Substitutions in a minibinder against a TraR/DksA zinc finger protein

The target was a TraR/DksA C4-type zinc finger protein from Actinomycetes.

Target sequence: MQDAPQEPARADVERHLADRCEQAAALETSLAADLDAIIRSSVGANADDEHDPEGSTIAFERAQVQALLEQARARRAELSRAMERVRDGSYGTCVSCGQQIAGERLEARPSVPTCIRCAR

Starting binder sequence: DSIERVIEKLKQLIQQLKKLVRKNKKRDQWEFVVEYIFEFLDDHFADDEEVLKLIKKIKELLKEGNPEKVIEALEELLEYIESNR

Backbone model:
Amino acid sequence: MQDAPQEPARADVERHLADRCEQAAALETSLAADLDAIIRSSVGANADDEHDPEGSTIAFERAQVQALLEQARARRAELSRAMERVRDGSYGTCVSCGQQIAGERLEARPSVPTCIRCAR
Amino acid sequence: DSIERVIEKLKQLIQQLKKLVRKNKKRDQWEFVVEYIFEFLDDHFADDEEVLKLIKKIKELLKEGNPEKVIEALEELLEYIESNR
């Protein structure tokens, strides 16, 4: 009857996911502050072309920070959904096909929602 | 969705990592991108035993905190993927 549904223990998985989620949220906050600082500097003084001949580099840096922020938000959302699955008892089950996700895969990527075959 | 698009995206992610290592010394940010790259590779190459072997090698380098070695190993992995497309 008892399949091996939770490896490692459920409480440990939830704690790990929560820690990772907190880390992602902290990164989001830091990146949002970086983005705000970049935007403020581009509105403030016109950059001198002689001393900053790549004034367009501010736009390039902004795009990089925006990409990181989008990635961090997606990571936090995935972690949050994984925590929901722990709480409702479906953690470890592929959301696409219903088969069990391999323990090694969950160990490497605790928030993964799909088995390896459904990931593509 | 084609192998060409996957390779191009991997190149872009490696470039993102390189820029972070050069400009931002905060370990949290460049480690985050490395982990993002692992998930990308897992999504597209999980059936390739050599890719999995290289990912394990890179994970050990990541624990050491040496981003230059991580980048070198990722570039080796990219070359492997390009040679086997």
């Amino acid at each position: 009857m008892q399949d091996a549904p939770q490896e490692p223990a459920r409480a440990d998985v939830e704690r790990h996911l929560a820690d990772r989620c907190e880390q992602a949220a902290a990164l989001e906050t830091s990146l949002a502050a970086d983005l705000d600082a970049i935007i403020r500097s581009s509105v403030g003084a016109n950059a001198d072309d002689e001393h900053d001949p790549e004034g367009s580099t501010i736009a390039f840096e902004r795009a990089q920070v925006q990409a990181l922020l989008e990635q961090a938000r997606a990571r936090r959302a995935e972690l949050s959904r994984a925590m929901e699955r722990v709480r409702d008892g479906s953690y470890g089950t592929c959301v696409s096909c219903g088969q069990q996700i391999a323990g090694e895969r969950l160990e490497a990527r605790p928030s993964v929602p799909t088995c390896i075959r459904c990931a593509r | 969705d084609s192998i060409e698009r996957v390779i191009e995206k991997l190149k872009q992610l490696i470039q993102q990592l390189k820029k972070l290592v050069r400009k931002n010394k905060k370990r949290d940010q460049w480690e985050f991108v490395v982990e993002y790259i692992f998930e990308f590779l897992d999504d597209h190459f999980a059936d390739d035993e050599e890719v999995l072997k290289l990912i394990k090698k890179i994970k050990e380098l990541l624990k050491e905190g040496n981003p230059e070695k991580v980048i070198e190993a990722l570039e080796e992995l990219l070359e492997y993927i390009e040679s086997n497309r």

Nothing was measured in a laboratory: every structure and outcome here is a computer prediction.

1. Against the running best, then the starting design, Q16M/E39Q/D47S was predicted to lose heavily on binding. The binder's Gln16, in helix 1, had hydrogen-bonded to target Gln71, its Glu39, in helix 2, had formed a salt bridge with Arg75, and its loop residue Asp47 had only grazed the target. The variant could not be placed reliably. Giving up a hydrogen bond and a charge pair together may explain the loss.

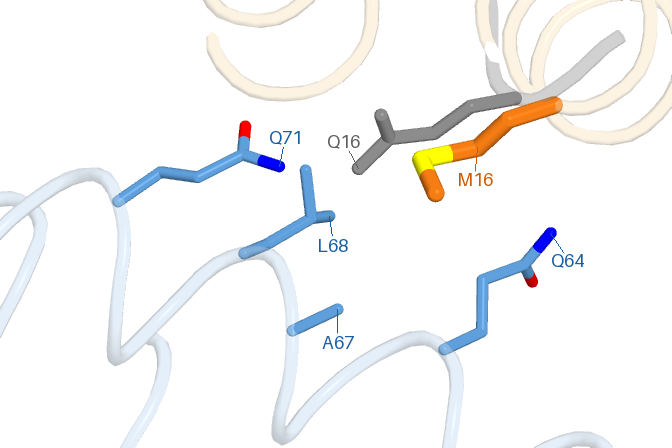
Q16M near target Gln64, Leu68 and Gln71, with the old side chain in gray, the new one in orange and target residues in blue. Here and below, any dashes link polar atoms that lie close in one sampled model; the description keeps to bonds found in a majority of the models.

2. The predicted outcome for Q29R/F40V/V70A was a gain over the running best. The binder's Gln29, in helix 2, had simply rested on target Leu27. The longer, positive arginine formed a salt bridge with Asp34, hydrogen-bonded to Ser30 and lay against Leu31. Binder Glu39 also gained a salt bridge to target Arg109. Positions 40 and 70 had no lasting contact before or after, so Arg29 was the likeliest contributor, though it was not tried alone. All three substitutions were carried forward.

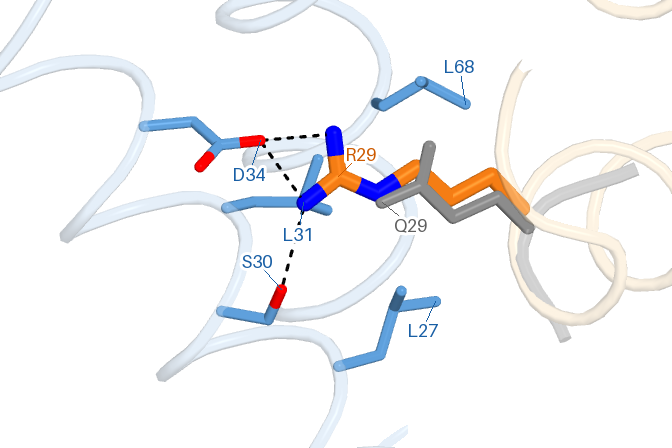
Q29R with target Leu27, Ser30, Leu31 and Asp34.

3. If tested, Q16N/K19R/E35D would be expected to come out behind the running best. In binder helix 1, Asn16 traded the hydrogen bond to target Gln71 for a backbone one with Gln64, and Arg19 leaned on Phe60 and Gln64. In helix 2, Asp35 lost the salt bridges glutamate had made to target Arg20 and Arg75. Two side chains had each shrunk by a carbon, which suggested that reach mattered as well as chemistry.

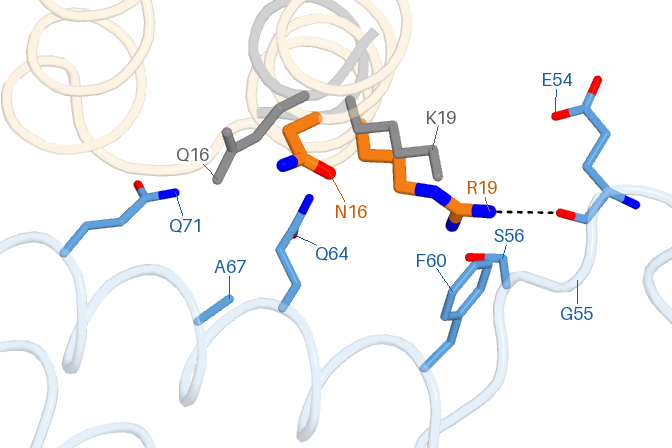
K19R and Q16N near target Phe60, Gln64 and Gln71.

4. The likely effect of Q12G/K19D/D28H was stronger predicted binding than the running best. The binder's Lys19 had only brushed target Gln64, whereas Asp19 sat against Phe60. Position 12 stayed clear of the target, and position 28 still just skimmed Leu27. Binder Glu39 was no longer close to the like-charged target Glu78, which may have eased a repulsion, but the contacts offered little other explanation. This variant became the running best.

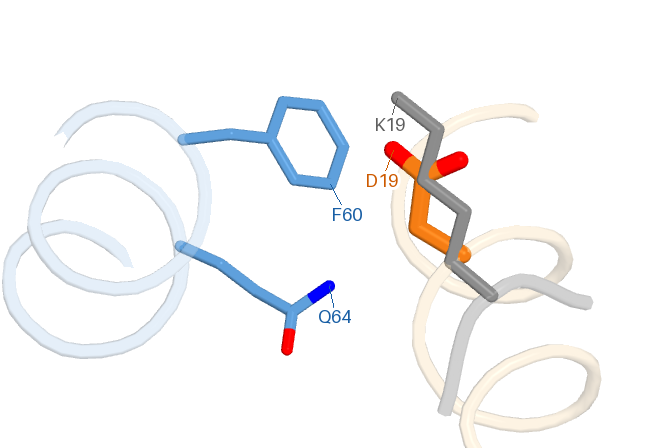
K19D beside target Phe60 and Gln64.

5. With R29S/E39D/D43E applied, predicted binding weakened sharply from the running best. No dependable complex emerged, so only the old contacts can guide us. Serine could not offer Arg29's charge to target Asp34. In binder helix 2, Glu39 had paired with target Arg75 and Arg109, and Asp43 with Arg105 and Arg109. Both positions stayed acidic, so their altered lengths may have added to the damage.

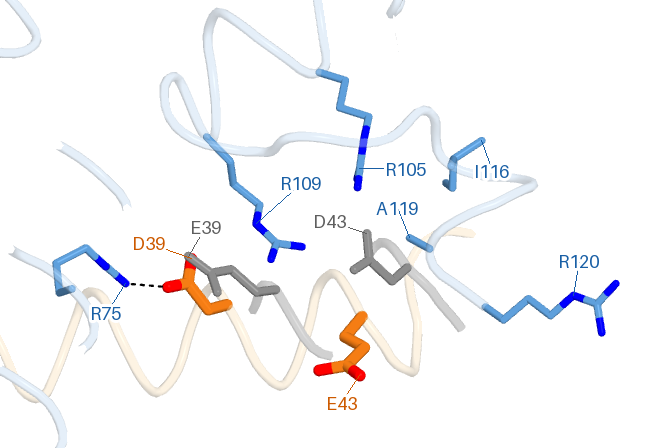
D43E and E39D near target Arg75, Arg105 and Arg109.

6. Set beside the running best, Q16V/L20I was computed to be far worse. In binder helix 1, Gln16 lost its hydrogen bond to target Gln71 and Leu20 its nonpolar contact with Leu68, and both replacements settled on Gln64. Binder His28 gained contacts, but Arg29 let go of target Ser30 and Leu31, and Glu35 of Arg20. Valine and isoleucine branch close to the backbone, and that shape may have shifted how the helices sat.

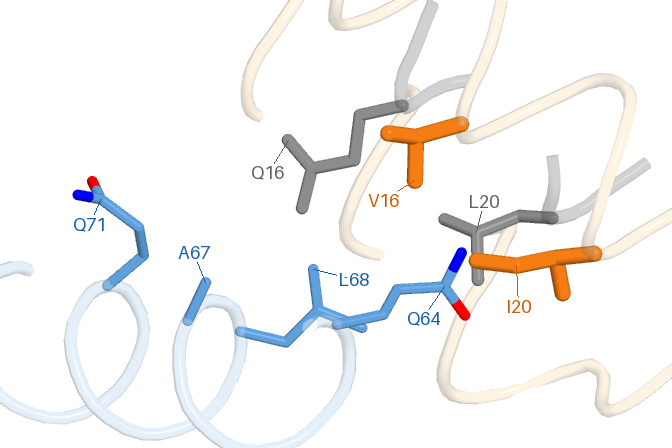
Q16V and L20I near target Gln64, Leu68 and Gln71.

7. Against the running best, R29Q/E39D/D43L likely lost by a wide margin on predicted binding. The binder's Gln29 hydrogen-bonded to target Asp34 where arginine had made a salt bridge. Asp39 kept its bridge to Arg75 but not to Arg109. Leu43 nestled against Arg109, Val112 and Ala119, but had no charge to offer Arg105 or Arg109. New contacts elsewhere apparently could not replace so many charge pairs.

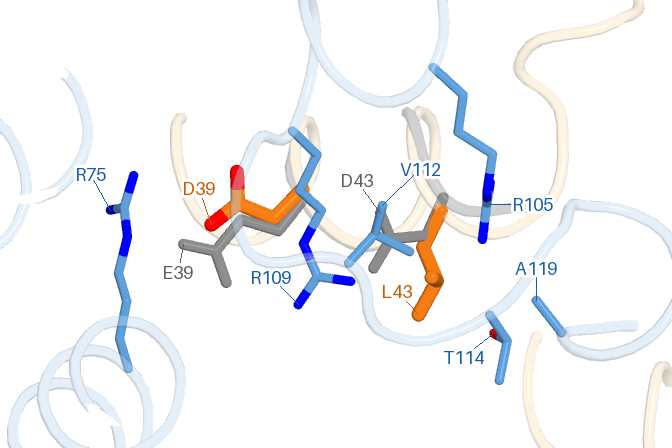
D43L and E39D with target Arg75, Arg105, Arg109 and Val112, the old binder overlaid on the new pose.

8. The computed outcome for L20A/H28N/E39D, compared with the running best, was a large loss. Here the binder's Asp39 kept both salt bridges, to target Arg75 and Arg109, and Asn28 grazed Leu27 as histidine had. Ala20, however, no longer reached Leu68, and binder His44 left target Arg120. The missing leucine was a plausible cause, although the shorter acid could not be ruled out.

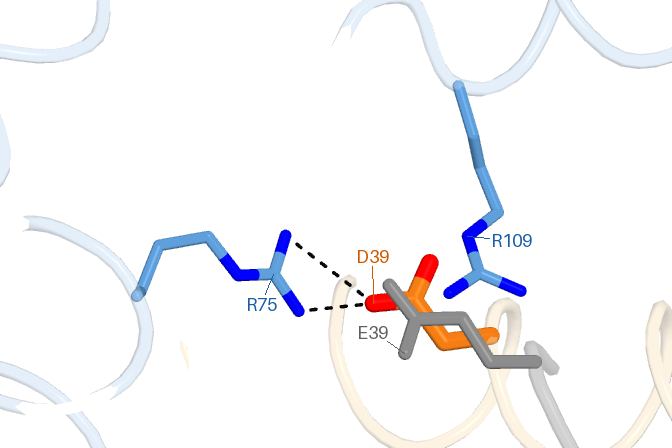
E39D with target Arg75 and Arg109.

9. D19Y/E35W/Y36W was expected to come out far behind the running best. The binder's Asp19 had touched target Phe60, Glu35 had paired with Arg20, and Tyr36, in helix 2, had lain on Gln71 and Arg75 while hydrogen-bonding to the Gln71 backbone. The variant found no convincing placement. Tryptophan at 35 removed a charge, and two adjacent large rings may have crowded this polar surface.

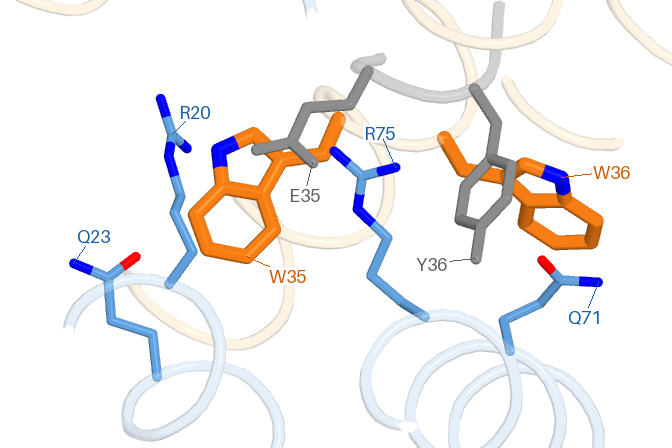
E35W and Y36W near target Arg20, Gln71 and Arg75.

10. The likely effect of D19V/D43Y was much weaker predicted binding than the running best. The binder's Val19 kept target Phe60 and added Gln64. Tyr43 rested on Arg105 and Ala119, but gave up aspartate's salt bridges to Arg105 and Arg109 and its backbone hydrogen bond with Arg120. Binder Tyr36 and His44 each lost a contact too. As with leucine, a neutral group at 43 seemed a poor answer to these arginines.

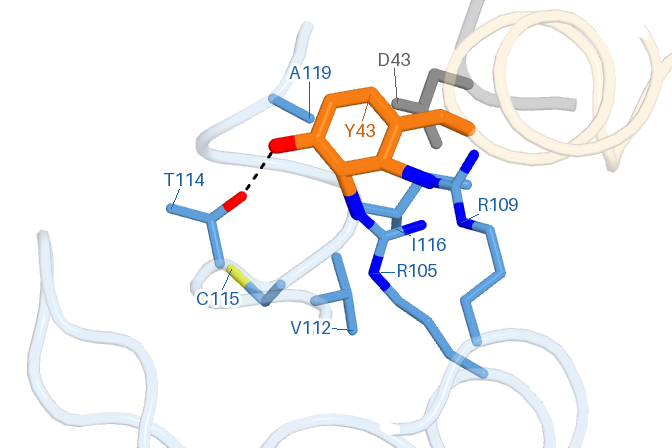
D43Y with target Arg105, Arg109 and Ala119.

11. When E39L/H44Y/D47Y was applied, modelled binding fell far below the running best. The binder's Glu39 had bridged target Arg75 and Arg109, while His44, late in helix 2, had leaned on Arg120 and Asp47 had paired with it. No trustworthy arrangement was found for the variant. Removing two acids from opposite an arginine-rich surface was a reasonable suspect.

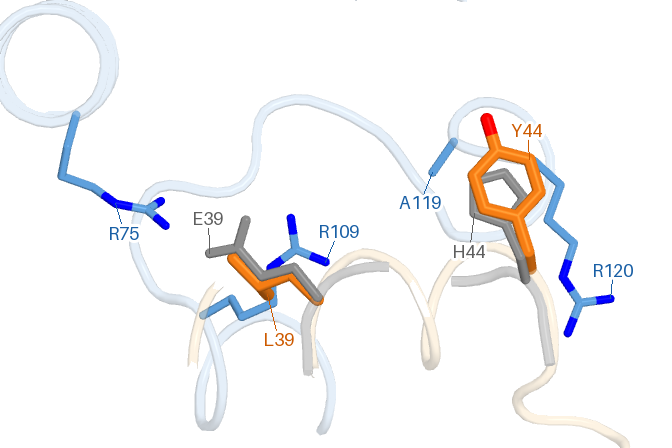
E39L and H44Y near target Arg75, Arg109 and Arg120, the variant overlaid on the earlier design's pose.

12. Set beside the running best, L13F/R29Y/D42F was computed to be roughly equivalent. The binder's Tyr29 gave up the salt bridge but hydrogen-bonded to target Ser30 and Asp34 and spread across Leu27, Leu31 and Leu68. A ring with a hydroxyl may suit this mixed patch about as well as arginine. Phe13 and Phe42, like their predecessors, hardly met the target. The running best was retained.

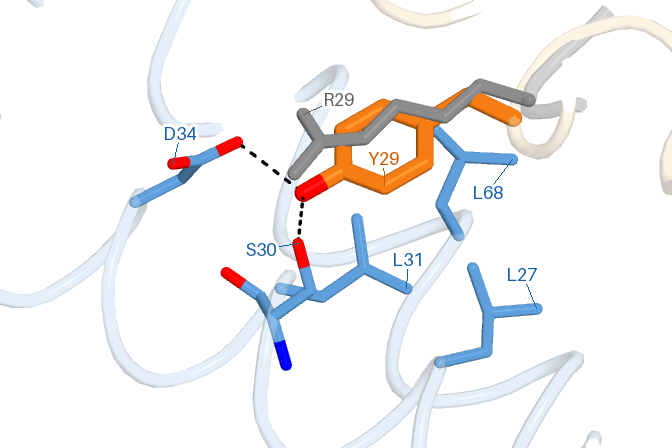
R29Y with target Leu27, Ser30, Leu31, Asp34 and Leu68.

13. Against the running best, H28F/F32M/H44Y was predicted to lose heavily. The binder's Phe32, in helix 2, had sat among target Leu27, Gln71, Ala72 and Arg75, while His28 had skimmed Leu27 and His44 had touched Arg120. The variant's position on the target was uncertain. Flexible methionine may not have filled the space of a flat ring, but Tyr44 had also appeared in an earlier loss.

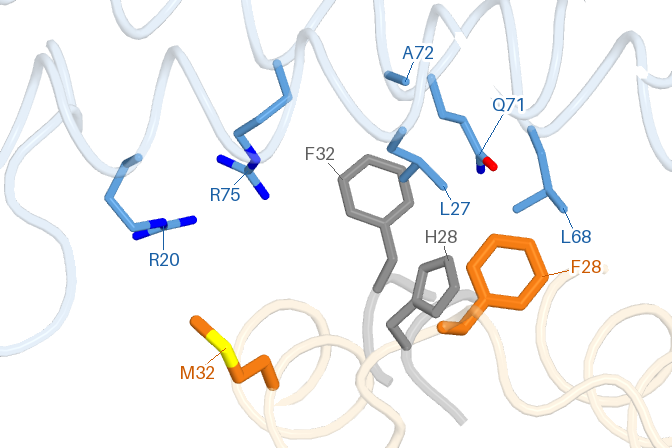
F32M and H28F near target Leu27, Gln71, Ala72 and Arg75, the variant overlaid on the earlier design's pose.

14. The predicted outcome for R29Y/Y36W/E39L was a large loss from the running best. The binder's Tyr29 made nearly the same contacts as in variant 12, which pointed toward the other two substitutions. Trp36 left target Gln71 for Ala74 and Arg75. Leu39 touched Arg75 and Arg109 but could form no salt bridge with either. Nonpolar contact apparently did not make up for the polar pairings.

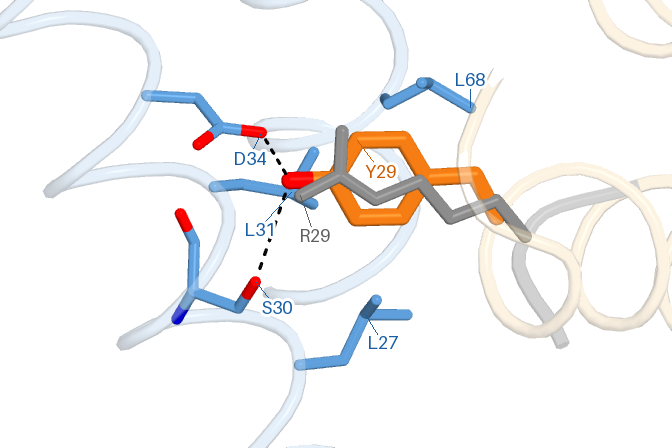
R29Y near target Leu27, Ser30, Leu31, Asp34 and Leu68.

15. If tested, K26P/Y36Q would be expected to come out ahead of the running best. The binder's Gln36 hydrogen-bonded to target Gln71 itself, where tyrosine had bonded to its backbone, and it no longer leaned on Arg75. A slimmer amide may have fitted this polar spot better. Position 26 made no lasting contact either way, though proline could have stiffened its loop, so the credit could not be divided. Both substitutions were carried forward.

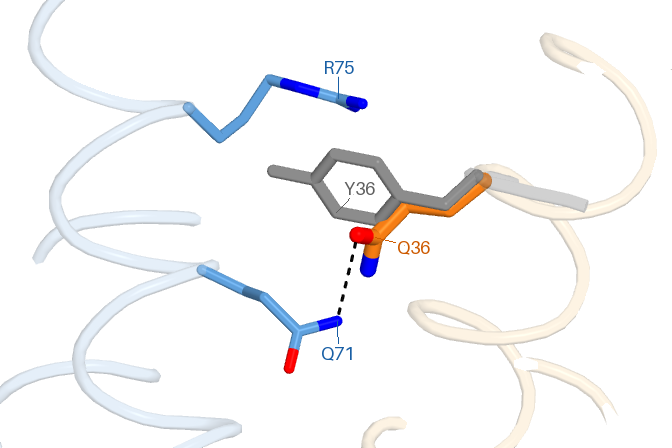
Y36Q with target Gln71 and Arg75.

16. The likely effect of Q16L/V33L/D43E was far weaker predicted binding than the running best, with no reliable placement on the target. The binder's Val33, in helix 2, had only brushed target Leu68. Leu16 could not reproduce glutamine's hydrogen bond to Gln71. Asp43 had paired with Arg105 and Arg109 while tucked against Ile116 and Ala119, a site where glutamate may have been too long.

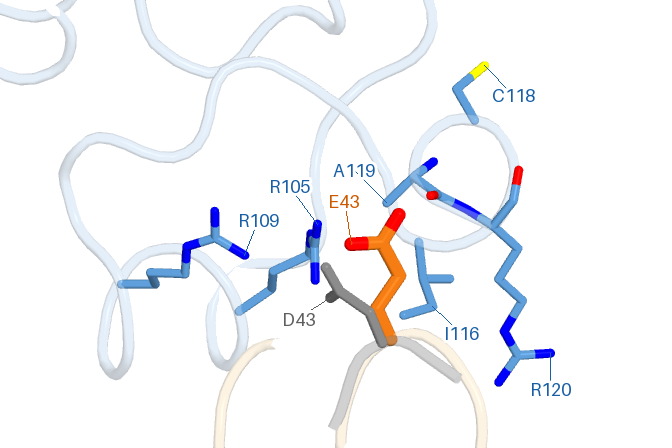
D43E near target Arg105, Arg109, Ile116 and Ala119, the variant overlaid on the earlier design's pose.

The best design overall was variant 15, carrying Q12G/K19D/K26P/D28H/Q29R/Y36Q/F40V/V70A. It was predicted to bind far better than the start, with a confidently modelled interface.

Final binder sequence: DSIERVIEKLKGLIQQLKDLVRKNKPRHRWEFVVEQIFEVLDDHFADDEEVLKLIKKIKELLKEGNPEKAIEALEELLEYIESNR

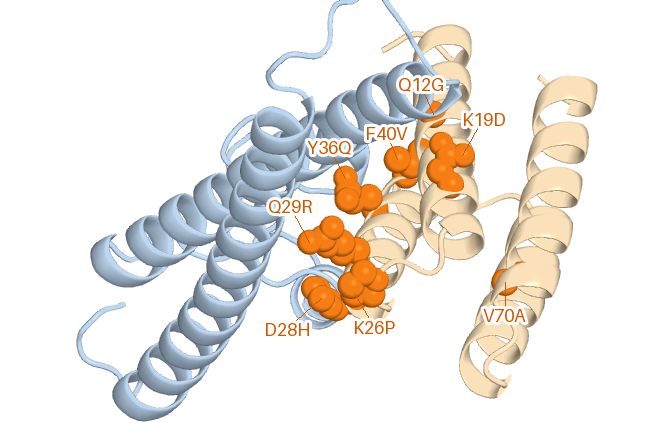
The whole final complex, with the target in pale blue, the binder in pale orange and side chains that differ from the start as orange spheres.

So what did this target want? Substitutions always came in groups, so each preference is an inference. The predictions favored a row of acids on the binder facing the target's arginines: Glu35 for Arg20 and Arg75, Glu39 for Arg75 and Arg109, Asp43 for Arg105 and Arg109, and Asp47 for Arg120, with His44 alongside. They also favored binder Phe32 and Leu20 against the nonpolar patch around target Leu27, Leu68 and Ala72, and glutamines at 16 and 36 hydrogen-bonding to target Gln71. Binder position 29 suited a long side chain able to reach target Ser30 and Asp34 while covering Leu31, either arginine or perhaps tyrosine. Asp19 lay against target Phe60, though its advantage was unexplained.

The predictions argued against neutralizing those acids, swapping aspartate and glutamate at 35, 39 or 43, replacing Gln16, Leu20 or Phe32, and placing tryptophan at 35 or 36 or tyrosine at 44. Across this surface, they favored matching charge and side-chain length over adding nonpolar bulk.